# Replacements in a minibinder against hypoxanthine phosphoribosyltransferase

The target was hypoxanthine phosphoribosyltransferase from Parvularcula.

Target sequence: MADGMRTIFTTEDIDRRLGELAGEIIAGLGKQFTMVPILTGGFIFAADLARALTRAGADPEIDFIQLSSYGTGRVSSGEIQLVKDVTAPVEGQTVLLVDDVLDSGKSVSFARDLFTARGAARIMTCVAVDKTSIKGRDVKAEFRLFDMPDNAFLVGYGMDDAGSLRGLPTISALND

Starting binder: SEKPFKELKENYEKFYRENISLSLAGKRAAFHEFFNKEFAKFMKLGDDKALRRFFKTFIPYLKEFFKGQ

All structures and binding effects here were computed rather than measured, and may be mistaken.

## Round 1: D48L/L62V

In binder helix 3, D48 had no steady target contact, while L62 rested on target G119. The D48L/L62V variant was predicted to bind far better and became the parent sequence, the base for further replacements.

L48 grazed target S77, V62 stayed on G119, and binder R28 traded packing against target E91 for a hydrogen bond to its backbone. Removing a negative charge or fitting a shorter side chain against glycine may have helped, but neither replacement was tested alone.

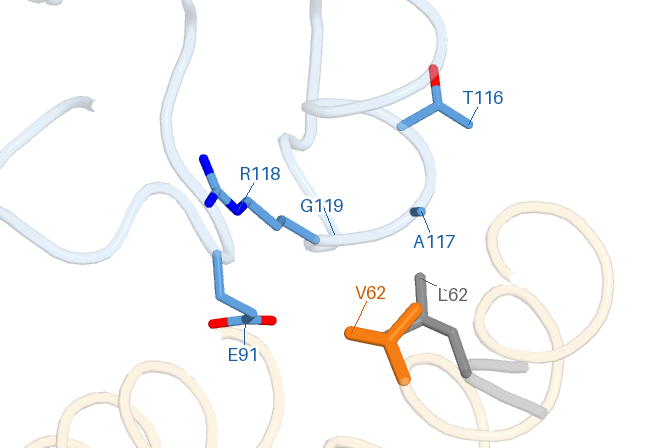
L62V near target E91 and T116 to G119, with the old side chain gray, the new one orange and target residues blue. Here and below, any dashes link polar atoms that lie close in one sampled model; a bond that most other predictions lack is treated as absent in the text.

## Round 2: R52N

R52, in binder helix 3, had initially bonded to target S109 and D113 but lacked a steady partner in the parent sequence. With R52N present, the binder's hold was expected to loosen, and the replacement was dropped. N52 found no steady partner either, so the contacts did not explain the loss.

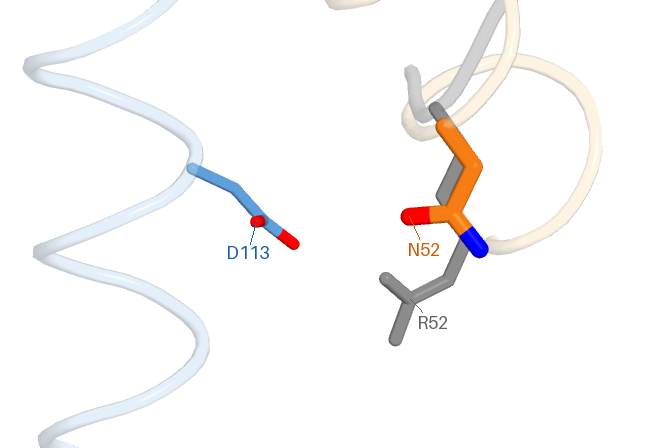
Binder R52N beside target D113.

## Round 3: R52M/F55M

Binder R52 had no lasting contact, whereas F55, a turn along helix 3, lay against target F110, D113, L114 and A117. Relative to the parent sequence, predicted binding deteriorated, and the pair was set aside.

M55 kept all those partners except A117. Binder R28 lost its bonds to target E91 and binder N36 its bond to target R118, although binder H32 and L48 gained contacts. The cost could not be assigned to either methionine.

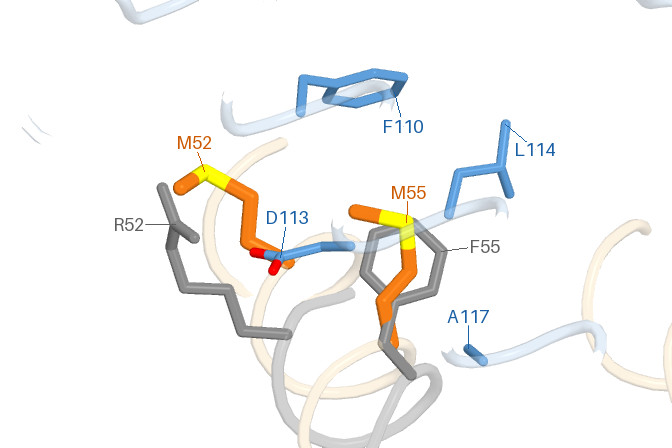
Binder R52M/F55M with target F110, D113, L114 and A117.

## Round 4: F39Y

F39, in binder helix 2, sat against target L82 and L114. When introduced, F39Y greatly impaired modelled binding and was not kept.

Y39 touched target L82 and F110 but left L114, and binder N36 gained a hydrogen bond to target D85. The added hydroxyl probably suited this nonpolar patch poorly, since burying one without a bonding partner is costly.

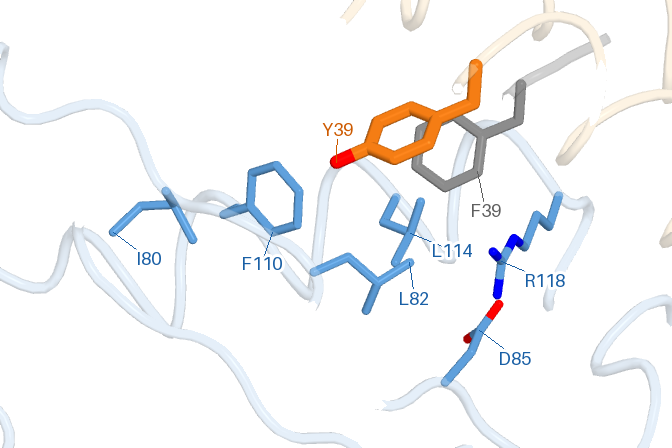
Binder F39Y among target I80, L82, D85, F110, L114 and R118.

## Round 5: F58M

F58, in binder helix 3, only brushed target A117. Carrying F58M, the binder was predicted to bind more readily, and this became the parent sequence. M58 touched A117 just as lightly. A flexible side chain may have fitted the interface edge better, though the contacts showed no cause.

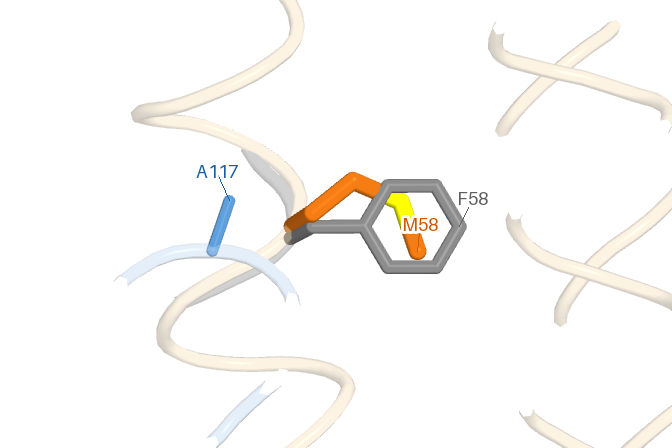
Binder F58M beside target A117.

## Round 6: V62S

Binder V62 lay against target G119. V62S sharply weakened computed binding, so valine stayed.

S62 hydrogen-bonded to the G119 backbone and the binder shifted, with its H32 bonding to target E91 in place of its R28. The new bond at position 62 apparently could not make up for the lost nonpolar packing.

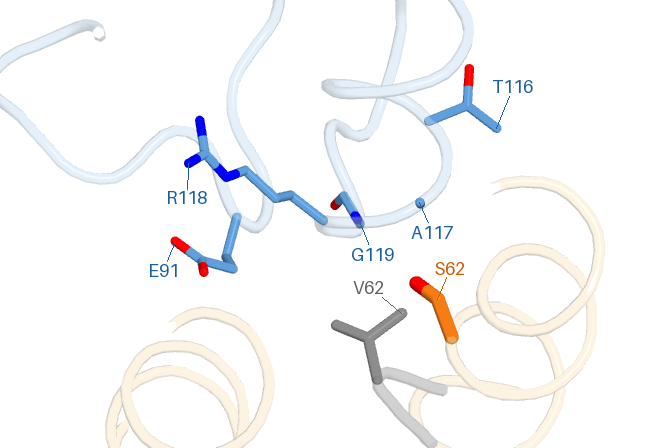
Binder V62S near target E91 and T116 to G119.

## Round 7: F39Y

F39Y was repeated with M58 in place, where binder F39 still contacted target L82 and L114. The variant was predicted to bind far worse and was discarded.

Y39 retained only L82. Binder H32 lost target A88, while binder V62 reached target R118. Tyrosine had given up L114 in both backgrounds, suggesting that the hydroxyl kept the ring from seating between the leucines.

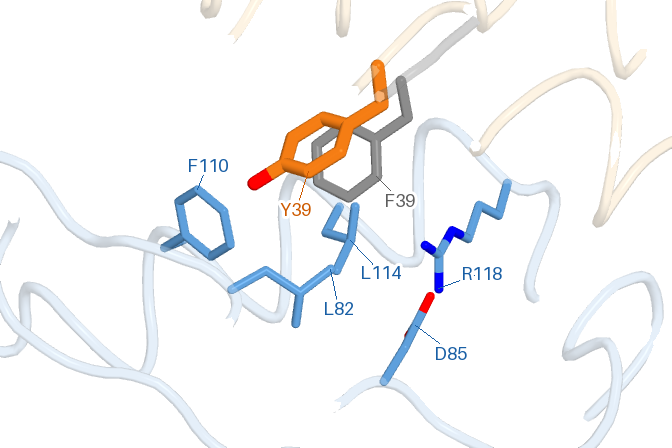
Binder F39Y with target L82, D85, F110, L114 and R118.

## Round 8: K44E

K44, in binder helix 2, made no consistent contact with the target. With K44E present, the binder's grip was expected to stay about the same, and the parent sequence was retained. E44 also lacked a partner, which probably explained why reversing the charge mattered so little.

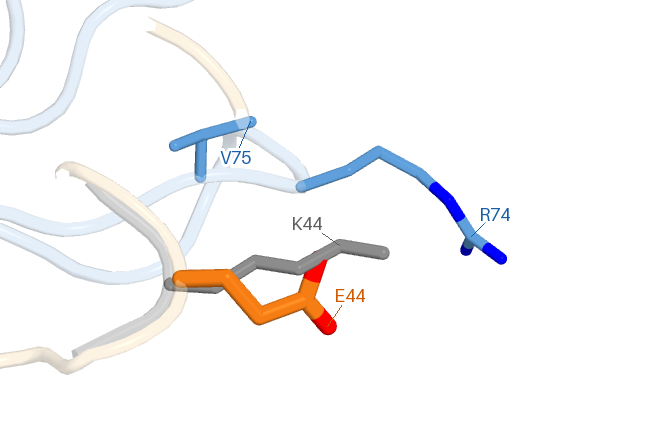
Binder K44E with target R74 and V75.

## Round 9: F55N

Binder F55 covered F110, D113, L114 and A117 on the target helix. Compared with the parent sequence, modelled binding declined, and F55N was left behind.

N55 touched only D113 and L114, and the binder moved, breaking the bonds from its R28 to target E91. A small polar amide was likely a poor match for the hydrophobic surface around target F110.

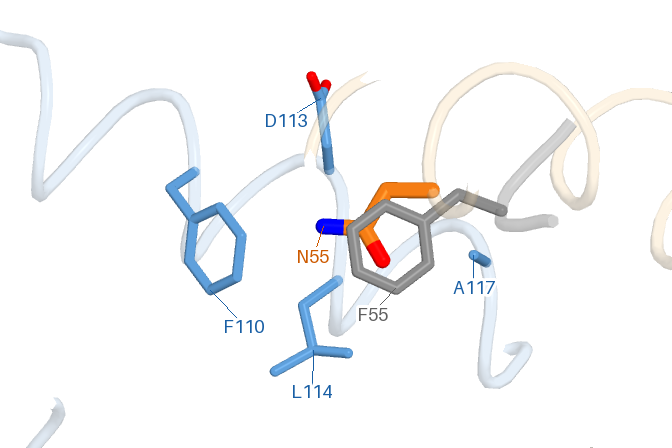
Binder F55N facing target F110, D113, L114 and A117.

## Round 10: H32V

H32, in binder helix 2, leaned on target loop residues A88 and P89. Introducing H32V severely impaired predicted binding, so histidine remained.

V32 kept only P89, and binder F55 lost target F110. Valine probably lacked the reach to cover the loop, and its side chain offered no hydrogen bonding.

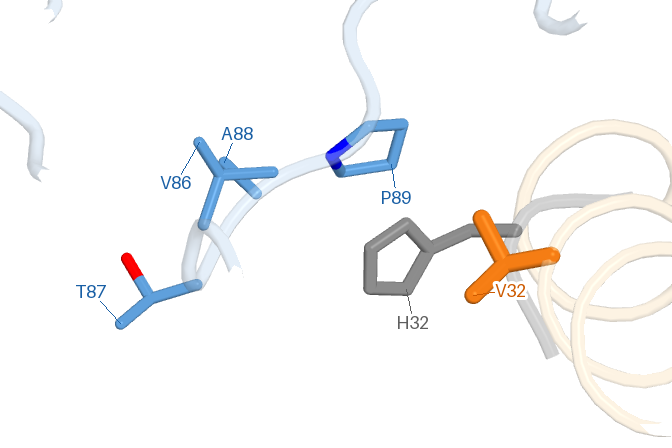
Binder H32V beside target V86, T87, A88 and P89.

## Round 11: F31W

F31, in binder helix 2, made glancing contact with target R118. With F31W, the binder was predicted to bind much as before, and the parent sequence stood.

W31 settled against R118 and hydrogen-bonded to the backbone of target A117. The binder shifted, and its H32 replaced its R28 in bonding to target E91. Gains and losses may have cancelled.

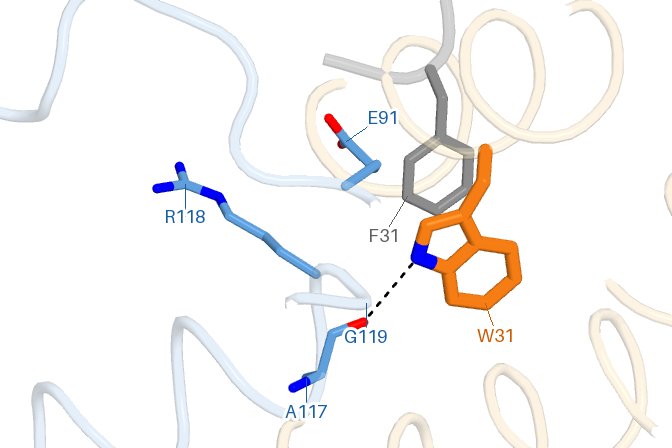
Binder F31W near target E91, A117, R118 and G119.

## Round 12: F55I

Binder F55 still spanned target F110, D113, L114 and A117. F55I strengthened computed binding and joined the parent sequence.

I55 released A117 but held the rest. In the shifted pose, binder R28 gave up target P89 and its bonds to E91, lying instead against E91 and G92, while binder H32 hydrogen-bonded to E91. Similar shifts had accompanied losses, so the likelier cause was isoleucine itself: nonpolar unlike asparagine, more compact than phenylalanine and less flexible than methionine.

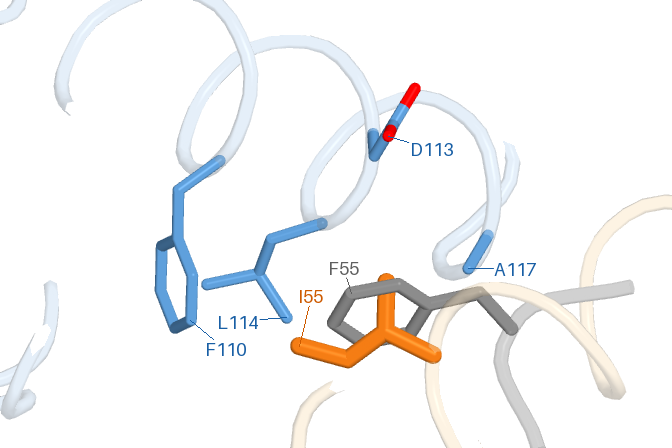
Binder F55I facing target F110, D113, L114 and A117.

## Round 13: F35V

F35, in binder helix 2, nestled against target L114, A117 and R118. The F35V variant was predicted to bind far worse and was not carried forward.

V35 reached only R118, although binder M58 now packed against target A117. Valine was presumably too small to fill the space the ring had occupied.

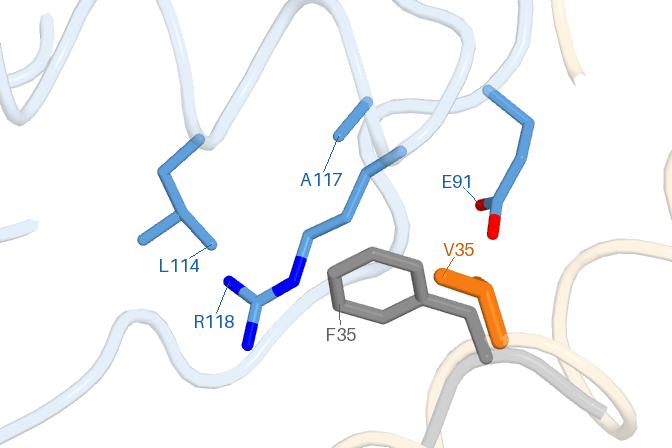
Binder F35V with target E91, L114, A117 and R118.

## Round 14: R28H/I59S

R28, in binder helix 2, lay on target E91 and G92, while I59, in helix 3, covered target D113, T116 and A117. With both replacements present, the binder's hold was expected to loosen greatly, and neither was kept.

H28 retained only E91, and S59 merely skimmed T116 and A117. Both shorter side chains lost packing, so either or both could have been responsible.

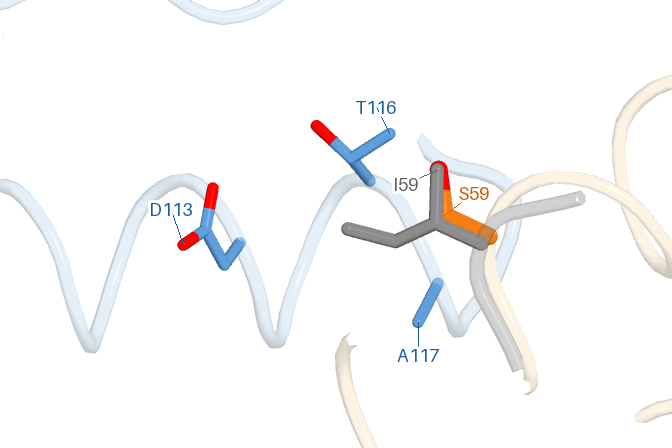
Binder I59S beside target D113, T116 and A117.

## Round 15: H32N/R52K

Binder H32 touched target P89 and hydrogen-bonded to E91. In this parent sequence, binder R52 hydrogen-bonded to target S109, lay against F110 and formed a salt bridge with D113. Predicted binding deteriorated steeply with H32N/R52K, and the pair was dropped.

N32 kept only P89, and K52 had no steady contact despite its positive charge. Binder L48 also lost target Y70 and Q81. These losses probably outweighed gains elsewhere, including a salt bridge from binder R28 to target E91, but the two replacements could not be separated.

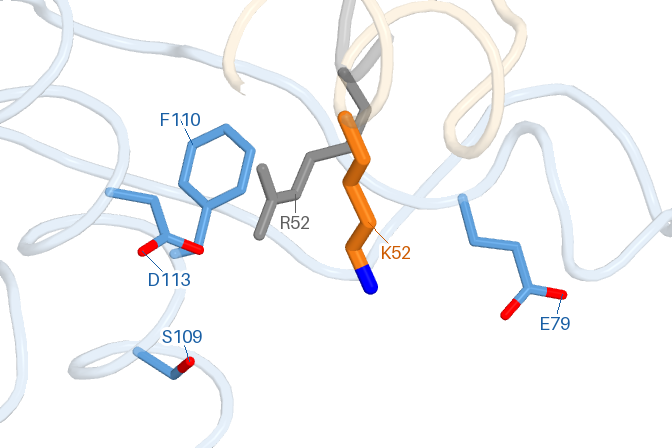
Binder R52K near target E79, S109, F110 and D113.

## Round 16: R52H

Binder R52 engaged target S109, F110 and D113. When introduced, R52H had little effect on modelled binding, so arginine was retained.

H52 lay against target E79, I80 and F110 and hydrogen-bonded to the I80 backbone, while binder K56 packed against target D113. These contacts plausibly compensated for the lost salt bridge.

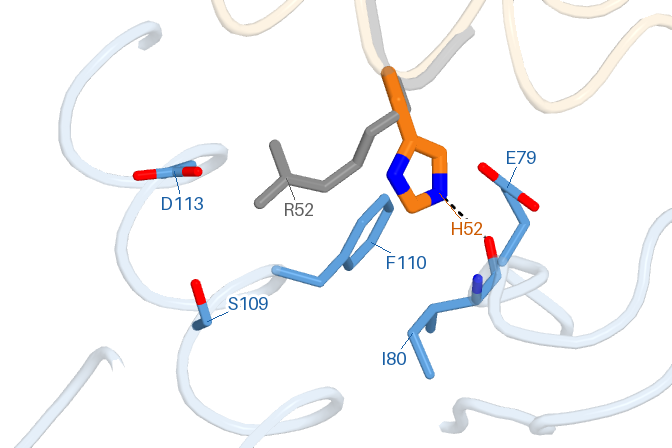
Binder R52H among target E79, I80, S109, F110 and D113.

## The best design and what the predictions favored

The best design carried D48L/F55I/F58M/L62V and was predicted to bind far better than the starting binder, with a confidently modelled interface.

Final binder: SEKPFKELKENYEKFYRENISLSLAGKRAAFHEFFNKEFAKFMKLGDLKALRRFIKTMIPYVKEFFKGQ

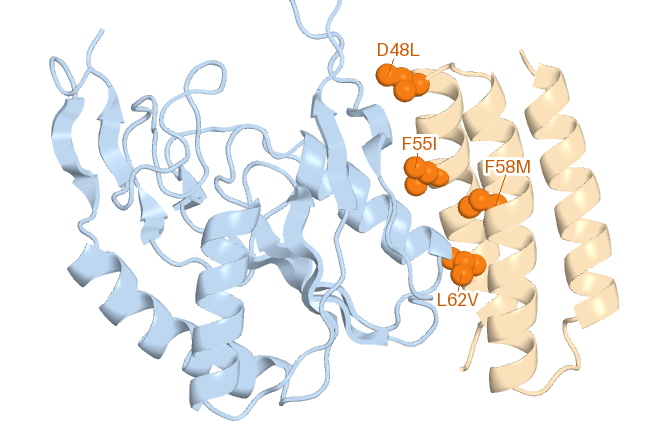
The whole final complex, with the target pale blue, the binder pale orange and side chains that differ from the start as orange spheres.

The predictions favored a nonpolar binder face against target L82 and the helix spanning F110 to R118. That meant phenylalanine at binder positions 35 and 39, isoleucine at 55 and methionine at the neighbouring edge position 58. Binder L48, I59 and V62 extended this face, although the evidence for L48 and I59 came only from paired replacements.

Around it, they favored polar side chains with reach: histidine at binder position 32 for target P89 and E91, arginine or histidine at 52 near target F110, and, less certainly, arginine at 28. Binder position 31 tolerated tryptophan, and 44 a charge reversal. The binder choices to avoid, by these predictions, were tyrosine at 39, valine at 32 or 35, asparagine at 52 or 55, and serine at 62.